# Designing a minibinder against a DUF4915 protein

The target was a DUF4915 domain-containing protein from Gammaproteobacteria.

Target sequence: MKLLIPISSFFGAPKSELWQLDTETKEQRLLTRLPCSGQEVAGKGFTSLAWINKGQLVGCDYNRVFILDRTQCDLVKIRQDNQYNDLHHISVEGRKIYLANTGRDCIDILDHQLRPVERLDFLPDAEVSARVKGQYDTEGGYYDNESSTIKFNLRKVPDKWHLNHVIKVGEQLGNRIIATSFKQQYLLDAVSRKSISNDLPYQPHDGFVYGKFIWITTVSGQIYRAALSIPLHFELFFDLFLFSEFKGWCRGLLVTEDALYVGITVIHKESSRTLWLNGPIEDTRTGIYRIDLRSLSIDSFYDFSHQCGNRIFSIIGDH

Starting binder sequence: DEEKTEGMTEEEYFDYMLEELKKEVKEKYGDKFNRISEKDMRKLTMQFIEGDNIEELIIKLIS

The two are predicted to dock like this:
């Protein structure tokens, strides 16, 4: 099958690229480079992409939401907002787009024209929320063409929940908006802001609803799944790093009938992420593992370490 | 700003970011900057490159 792989660089330019992977031939093809957003030096680049129709995708980077034409591989609409900070994930359900505005601790809901519809704010109450929002706006927000990237990232942010994945689910899960909380280590209902799952021993990053399950990955390489019933009882399904040749910061999940596709990202020697790493940092890579669901084994690794400092946040099907 | 880092190696980019971060932290926190070790500045620099907000960590280190 063919996959679309958003790539974000740690180190310099180009910050953001879109690649195609053919999982059968292992061919990797650069499709496009995203235009500069003005914050490429220190920010995260391209993090997420989702189909909105047969010819267009919606995507995000650190501070932008955009519509990409799949055939021409160019941006046909861009929305940049001072209140967008550290955007991790974008998903589509029906006529709505769900955006994990991670650095602001909120979920933004947009229409297919990228117009704001609603914001689910995770601040404790309206008065505190208004003060925190005022502080962001009066300090120039999280995007300011006149500020250096360094001054922008030295601003105080809430980041108490770190919502890094958001999905709108169907009737089996009560039509909820579900999000992962990296900081709280559970899944939550984004409207009530309450946990709907058991606590996880590791930090969740990505989710995927497929078949009779909701699937999640943790940054330390565990894959959990739960039956589609509230509360979600996640059980360990596969521990990637017990069997893999390479390790990394685990982000990106795609579930198919036949396989799991799981992304990993290289760990730098100066990173705090070395604290969880049991092994040499020289064995870390950026790439995608294929886990065959029939054999319950790793059968492929697609290496994306061809440029130093590549990062993977998400994996999506092409078509 | 993409042009400023174009063609840099990983180590050149890291060293550039380390020096820029030192300047901004010293500008914001003055003499309290001297309480931060080189080892801690390198860790802060990598967290900053990873896209993390580091202000709370800096405040803890200068307290």
């Amino acid at each position: 099958m063919k996959l679309l792989i958003p790539i974000s660089s740690f180190f310099g330019a180009p910050k953001s690229e879109l690649w195609q992977l053919d999982t059968e031939t292992k061919e990797q093809r650069l499709l496009t480079r995203l235009p500069c957003s003005g914050q490429e030096v220190a920010g995260k680049g391209f993090t997420s992409l989702a189909w909105i129709n047969k010819g267009q995708l919606v995507g995000c980077d650190y501070n932008r939401v955009f519509i990409l034409d799949r055939t021409q591989c160019d941006l046909v609409k861009i929305r940049q907002d001072n209140q967008y900070n550290d955007l991790h994930h974008i998903s589509v359900e029906g006529r709505k787009i769900y955006l994990a505005n991670t650095g602001r601790d909120c979920i933004d809901i947009l229409d297919h024209q990228l117009r704001p519809v609603e914001r689910l704010d995770f601040l404790p109450d309206a008065e505190v929320s208004a003060r925190v929002k005022g502080q962001y706006d009066t300090e120039g927000g999280y995007y300011d063409n006149e500020s250096s990237t360094i001054k922008f990232n030295l601003r105080k942010v809430p980041d108490k929940w770190h919502l890094n994945h958001v999905i709108k689910v169907g009737e089996q899960l009560g039509n909820r908006i579900i999000a992962t909380s990296f900081k709280q280590q559970y899944l939550l209902d984004a409207v009530s802001r309450k946990s709907i799952s058991n606590d996880l021993p590791y930090q969740p990053h990505d989710g995927f609803v497929y078949g009779k399950f909701i699937w999640i990955t943790t940054v330390s390489g565990q894959i959990y799944r739960a039956a589609l019933s509230i509360p979600l009882h996640f059980e360990l399904f596969f521990d990637l790093f017990l069997f893999s040749e390479f390790k990394g910061w685990c982000r990106g999940l795609l579930v198919t009938e036949d396989a799991l596709y799981v992304g990993i990202t290289v760990i730098h020697k100066e990173s705090s992420r070395t604290l969880w790493l049991n092994g040499p940092i020289e064995d870390t890579r950026t790439g995608i593992y294929r886990i065959d669901l029939r054999s319950l084994s790793i059968d492929s690794f697609y290496d994306f370490s061809h440029q130093c400092g590549n990062r993977i946040f998400s994996i999506i099907g092409d078509h | 700003d993409e042009e400023k880092t174009e063609g840099m190696t990983e180590e050149e980019y890291f060293d550039y970011m380390l020096e820029e971060l030192k300047k901004e932290v010293k500008e914001k926190y003055g003499d309290k900057f001297n309480r931060i070790s080189e080892k801690d500045m390198r860790k802060l620099t990598m967290q900053f490159i990873e896209g993390d907000n580091i202000e709370e960590l800096i405040i803890k280190l200068i307290s």

All structures and outcomes below are computed predictions, and none was confirmed by experiment.

## Helix 3 and its neighbours

Round 1 made the replacements K43H/I49Y in the starting binder, and predicted binding was reduced. I49, in helix 3, had packed against the target's F10 and F11, whereas tyrosine touched F10 and R311. H43, in the same helix, gained a hydrogen bond to the backbone of target E270, but binder E10 lost its bond to target H268. The larger ring at 49 may have fitted poorly, though the two replacements were not separated.

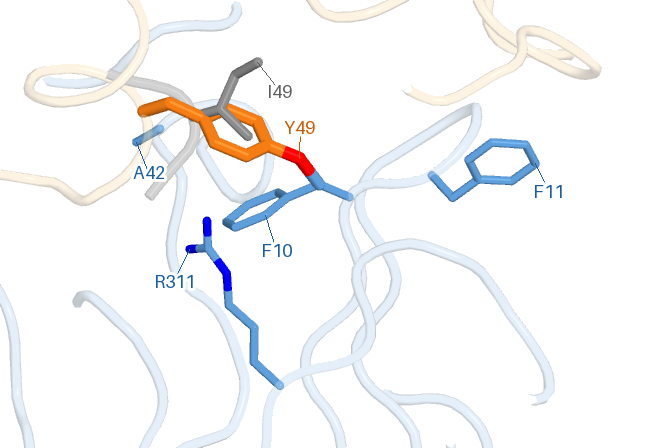
I49Y near target F10, F11 and R311, with the old side chain in gray, the new in orange and target residues in blue. Only one of the repeated predictions is pictured each time, with dashes for its possible hydrogen bonds; the description keeps to bonds found in a majority of the models.

With G51Y in round 2, predicted binding was essentially unchanged. The loop glycine had only grazed target K44, Y62 and D86, and tyrosine merely brushed K44 and D86. The added ring apparently found no surface to settle on.

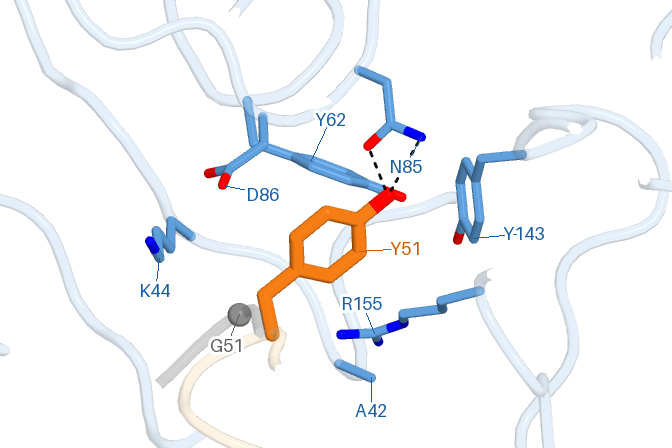
G51Y near target K44, Y62 and D86.

Round 3 tried F14R/I49K, which greatly reduced predicted binding. F14, in helix 1, had rested on target H268 and E270, and I49 on target F10 and F11. The variant could not be placed reliably, so its contacts are unknown. Putting charges at two hydrophobic contact sites was a plausible cause.

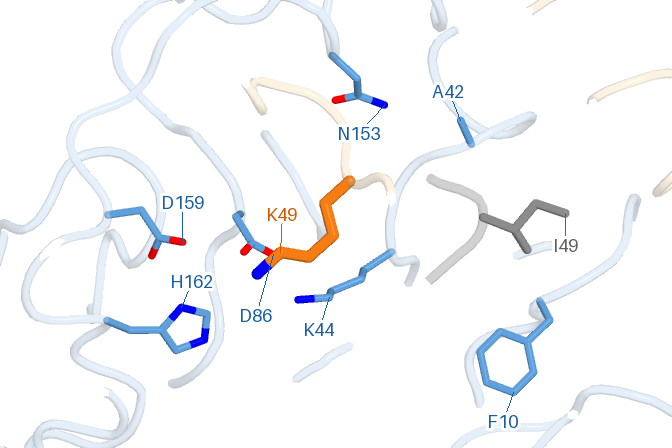
I49K, laid onto the earlier design's pose, near target F10, K44 and D86.

E24D/F48M, in round 4, left predicted binding about the same. In helix 1, the shorter D24 let go of target I150 but stayed on K151 and hydrogen-bonded to its backbone. In helix 3, M48 kept the phenylalanine's contacts with target I150 and N153 while losing A42. An aromatic ring seemed dispensable there.

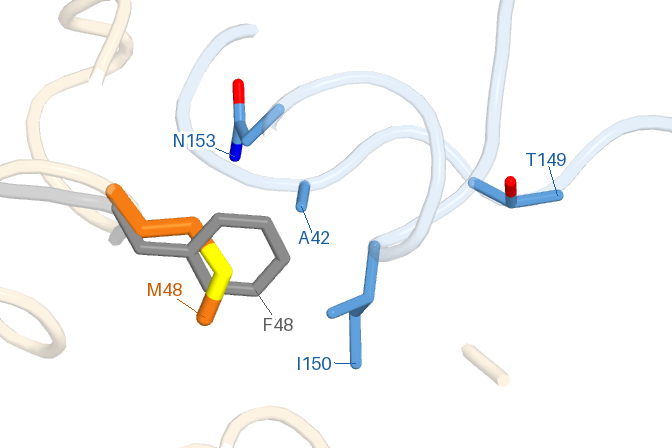
F48M near target A42, I150 and N153.

Round 5 tested F14K alone, and predicted binding was reduced. The lysine lay against target F11, leaving the H268 and E270 surface that phenylalanine had covered. Although an acidic residue was nearby, no salt bridge formed, suggesting that this site valued ring packing over positive charge. The starting design remained the current lead.

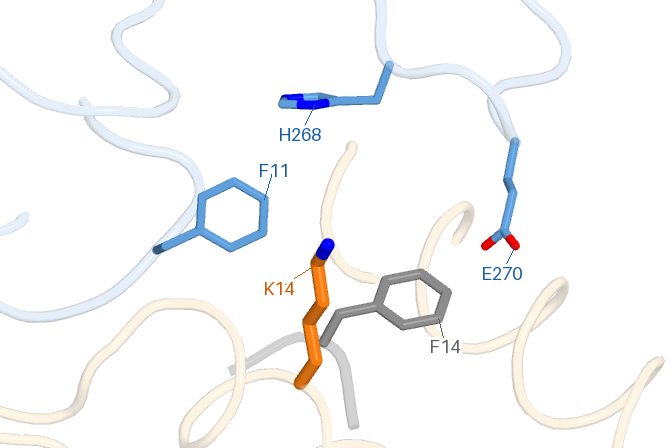
F14K near target F11, H268 and E270.

## The N-terminal loop and the start of helix 4

In round 6, E2L/T5V improved predicted binding. Binder E2 had packed on target A13, and leucine added contact with C36. V5, like the threonine before it, only skimmed target G12 and A13. Nonpolar side chains probably suited this small, uncharged patch because they shed water more easily. The pair was carried forward in the current lead.

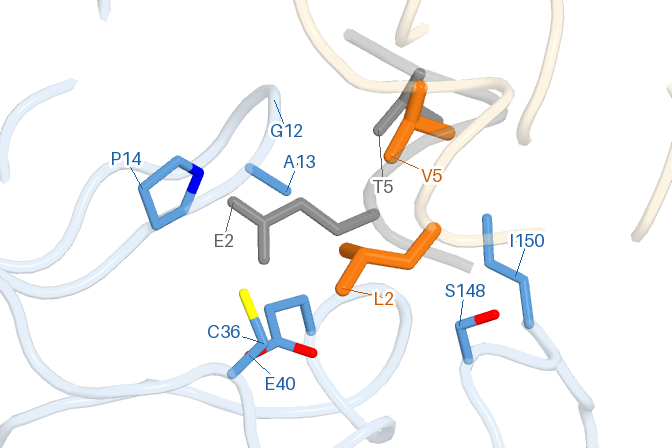
E2L/T5V near target G12, A13 and C36.

Round 7 introduced E55L in helix 4, and predicted binding improved. Glutamate had touched target L154 and R155 and hydrogen-bonded to the backbone of K156, while leucine packed only on L154. Hydrophobic contact between the leucines may have been worth more than the lost polar bond. E55L joined the current lead.

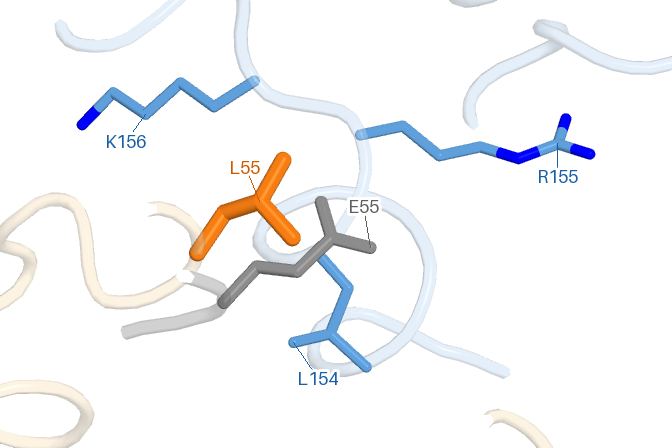
E55L beside target L154, R155 and K156.

## Helix 1 and the loop after helix 3

Predicted binding was about the same after D15N in round 8. Neither side chain at this helix 1 position made a lasting contact with the target, which probably explains why removing the charge mattered little. The replacement was not kept.

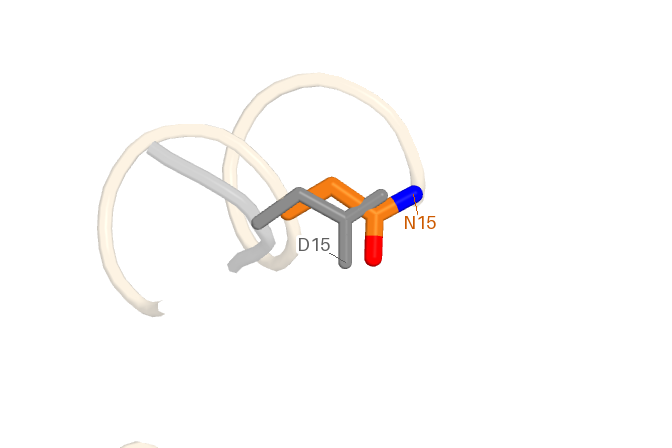
D15N, with no target residue close enough to be drawn.

Round 9 combined E10Y/Y13N/R42M/N53K, and predicted binding was sharply reduced. In helix 1, Y10 traded glutamate's hydrogen bond to target H268 for one to E270. N13 kept target F11 but lost the tyrosine's contacts with G12 and V41. In helix 3, M42 gave up arginine's salt bridge to target E270, while K53 in the following loop touched D159. The binder also shifted, so no single replacement could be blamed.

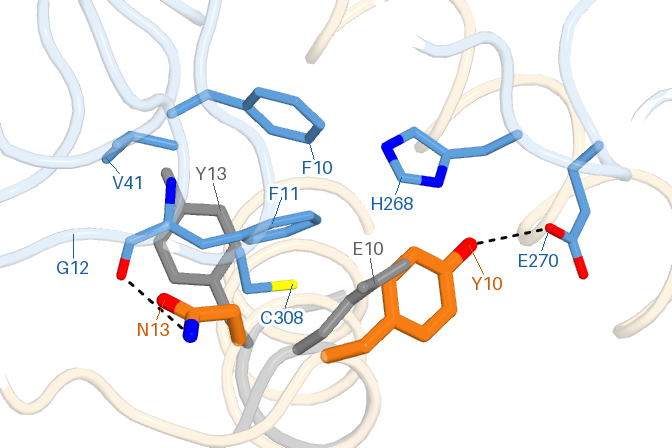
E10Y/Y13N near target F11, G12, V41, H268 and E270.

Round 10 brought D1S/E6K/F48V/N53P, which improved predicted binding. At the N-terminus, S1 made a backbone hydrogen bond to target E40, and K6 had no stable partner. V48 retained only target I150 from the broader footprint of F48. P53 packed against target V157 and D159, which asparagine had scarcely reached. Proline may have stiffened the loop, and removing acidic residues may have eased the approach to E40, but neither idea was tested alone. All four replacements entered the current lead.

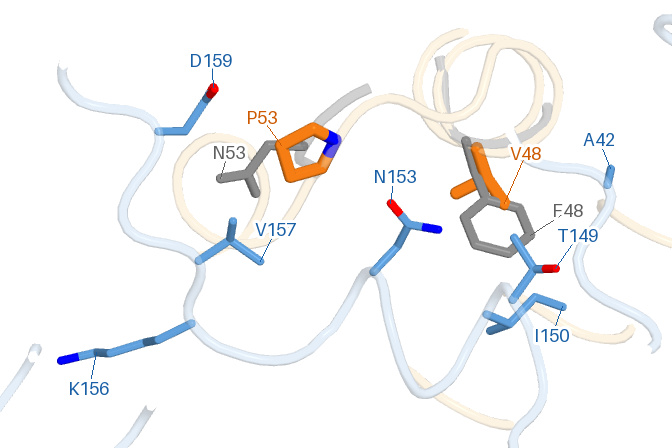
F48V/N53P near target I150, N153, V157 and D159.

In round 11, S1D/E20D/L21R/I54M reduced predicted binding by a large margin. D1 lost the bond to target E40 and touched S148 instead. In helix 1, neither D20 nor R21 reached target I150, which E20 had packed on and L21 had grazed. Loop residue I54 had packed on target L154 and shared a backbone hydrogen bond with N153, whereas methionine only brushed F152. Together, the replacements seemed to loosen the grip on the target's I150–L154 stretch.

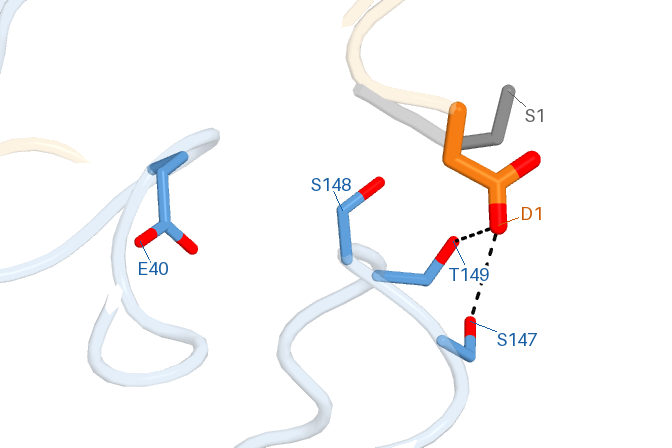
S1D near target E40, S147, S148 and T149.

## The surface around target F10, F11 and R273

S1Y/E50T came in round 12, and predicted binding was reduced. Y1 exchanged the bond to target E40 for packing on P14 and T149. In helix 3, E50 had formed a salt bridge with target R273, a hydrogen bond with S271 and a backbone hydrogen bond with R311. Threonine stayed on F10 and made a backbone bond to R273, but lost those links. The binder moved, and its R42 lost the salt bridge to target E270. Weaker charge pairing was a likely contributor.

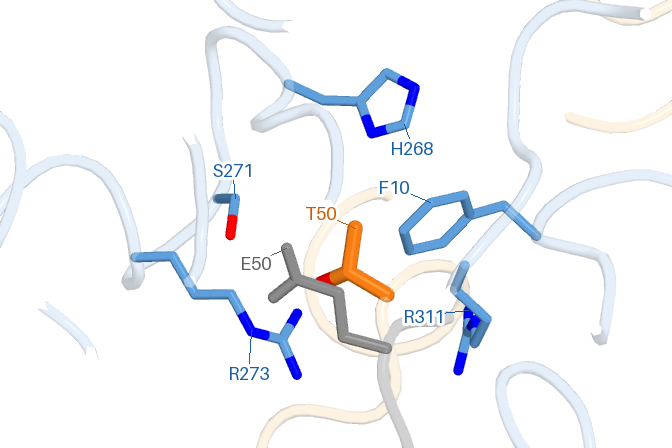
E50T near target F10, S271, R273 and R311.

Round 13 paired I49M/E50D and strongly reduced predicted binding. M49 held target F10 but not F11. D50 kept the salt bridge to target R273 and the bond to S271, yet lost F10 and R311, and binder D52 lost its salt bridge to target K44. Preserving charge and hydrophobicity was not enough, so side-chain length and shape probably mattered too.

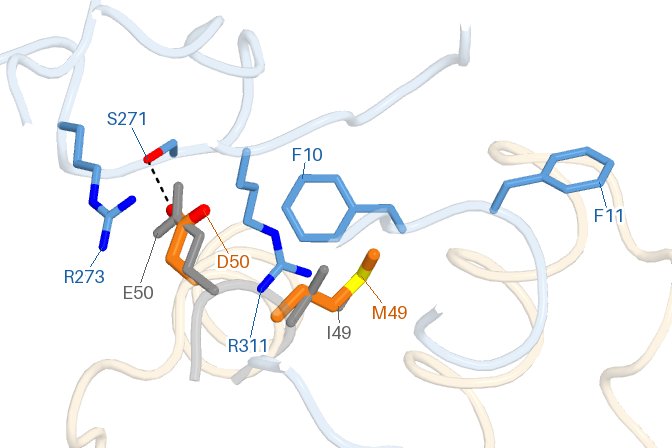
I49M/E50D near target F10, F11, S271, R273 and R311.

Predicted binding was greatly reduced by Y13K/L21R in round 14. K13 touched target F11 but, unlike tyrosine, missed G12, and R21 lost leucine's faint contact with target I150. The binder shifted, and its M17 also left I150. Long, charged side chains appeared ill suited to this face of helix 1.

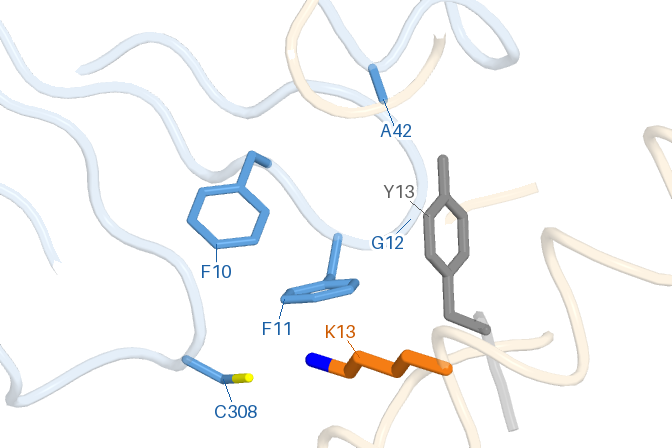
Y13K near target F10, F11 and G12.

Round 15 made Y13A by itself, and predicted binding was reduced. Alanine hardly reached target F11 and gave up G12. This isolated the tyrosine's contribution, suggesting that its broad ring covered a surface that alanine, asparagine and lysine could not fill.

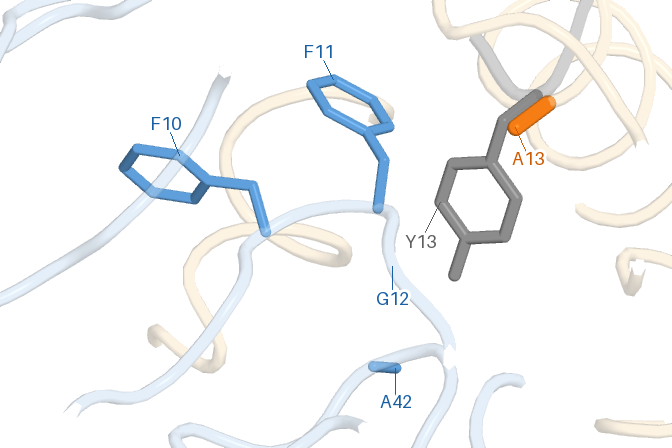
Y13A near target F10, F11 and G12.

For S1H/I49N in round 16, predicted binding was much reduced. H1 lost the bond to target E40 and found no lasting partner. N49 touched only target F10, and binder M46 also lost F11. A polar amide was probably a poor substitute for isoleucine against these aromatic rings.

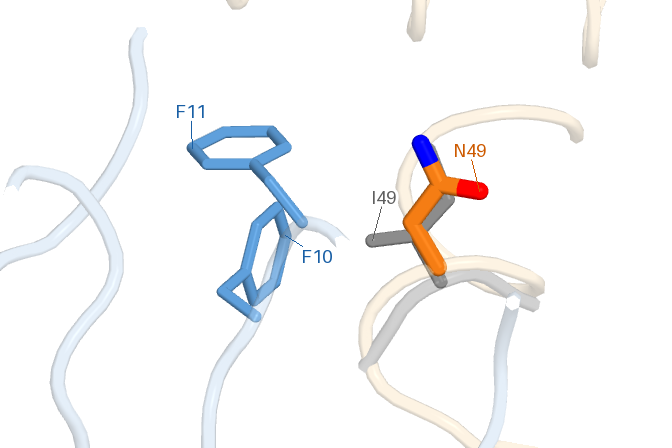
I49N beside target F10 and F11.

## The contacts at target H268 and L154

Round 17 tried F14Y/L55D, and predicted binding was reduced. Y14 stayed on target E270 but lost H268. D55 kept the contacts that leucine by then made with target R155 and K156 and bonded to the backbone of V157, but left L154. As with glutamate at 55, a polar bond seemed not to make up for leucine's packing, although F14Y may have shared the cost.

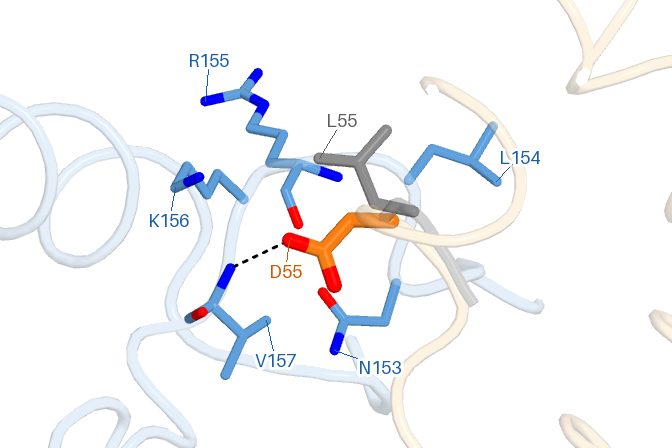
L55D near target L154, R155, K156 and V157.

## What the target wants from a binder

The best design came from round 10 and carried D1S/E2L/T5V/E6K/F48V/N53P/E55L. Its interface was modelled with confidence, and its predicted binding was greatly improved over the start.

Final binder sequence: SLEKVKGMTEEEYFDYMLEELKKEVKEKYGDKFNRISEKDMRKLTMQVIEGDPILELIIKLIS

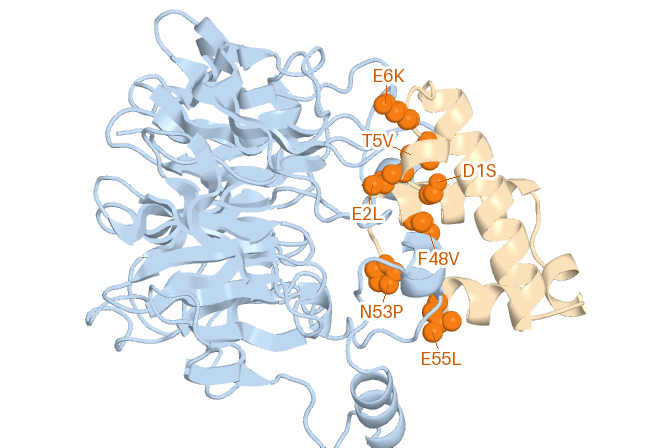
The final complex, with the target in pale blue, the binder in pale orange and side chains that differ from the start as orange spheres.

The predictions favored close hydrophobic packing around target F10 and F11, supplied by the binder's aromatic Y13, branched I49 and M46, with F14 covering target H268 and E270. Polar partners surrounded this core: binder E50 reached target R273 and S271, R42 paired with E270, E10 bonded to H268, and D52 paired with K44 and R273.

At the edges, they favored leucine at binder position 55 against target L154, alongside I54. Nonpolar residues at 2 and 5, serine at 1 and proline at 53 also did well, though only as parts of combinations. Binder positions 15, 48 and 51 tolerated the replacements tried.

The predictions argued against removing the rings at binder positions 13 and 14. With less certainty, since other replacements came along, they also disfavored replacing I49, shortening E50, or putting arginine at 21 or aspartate at 55. Extra hydrogen bonds did not appear to compensate for lost hydrophobic fit.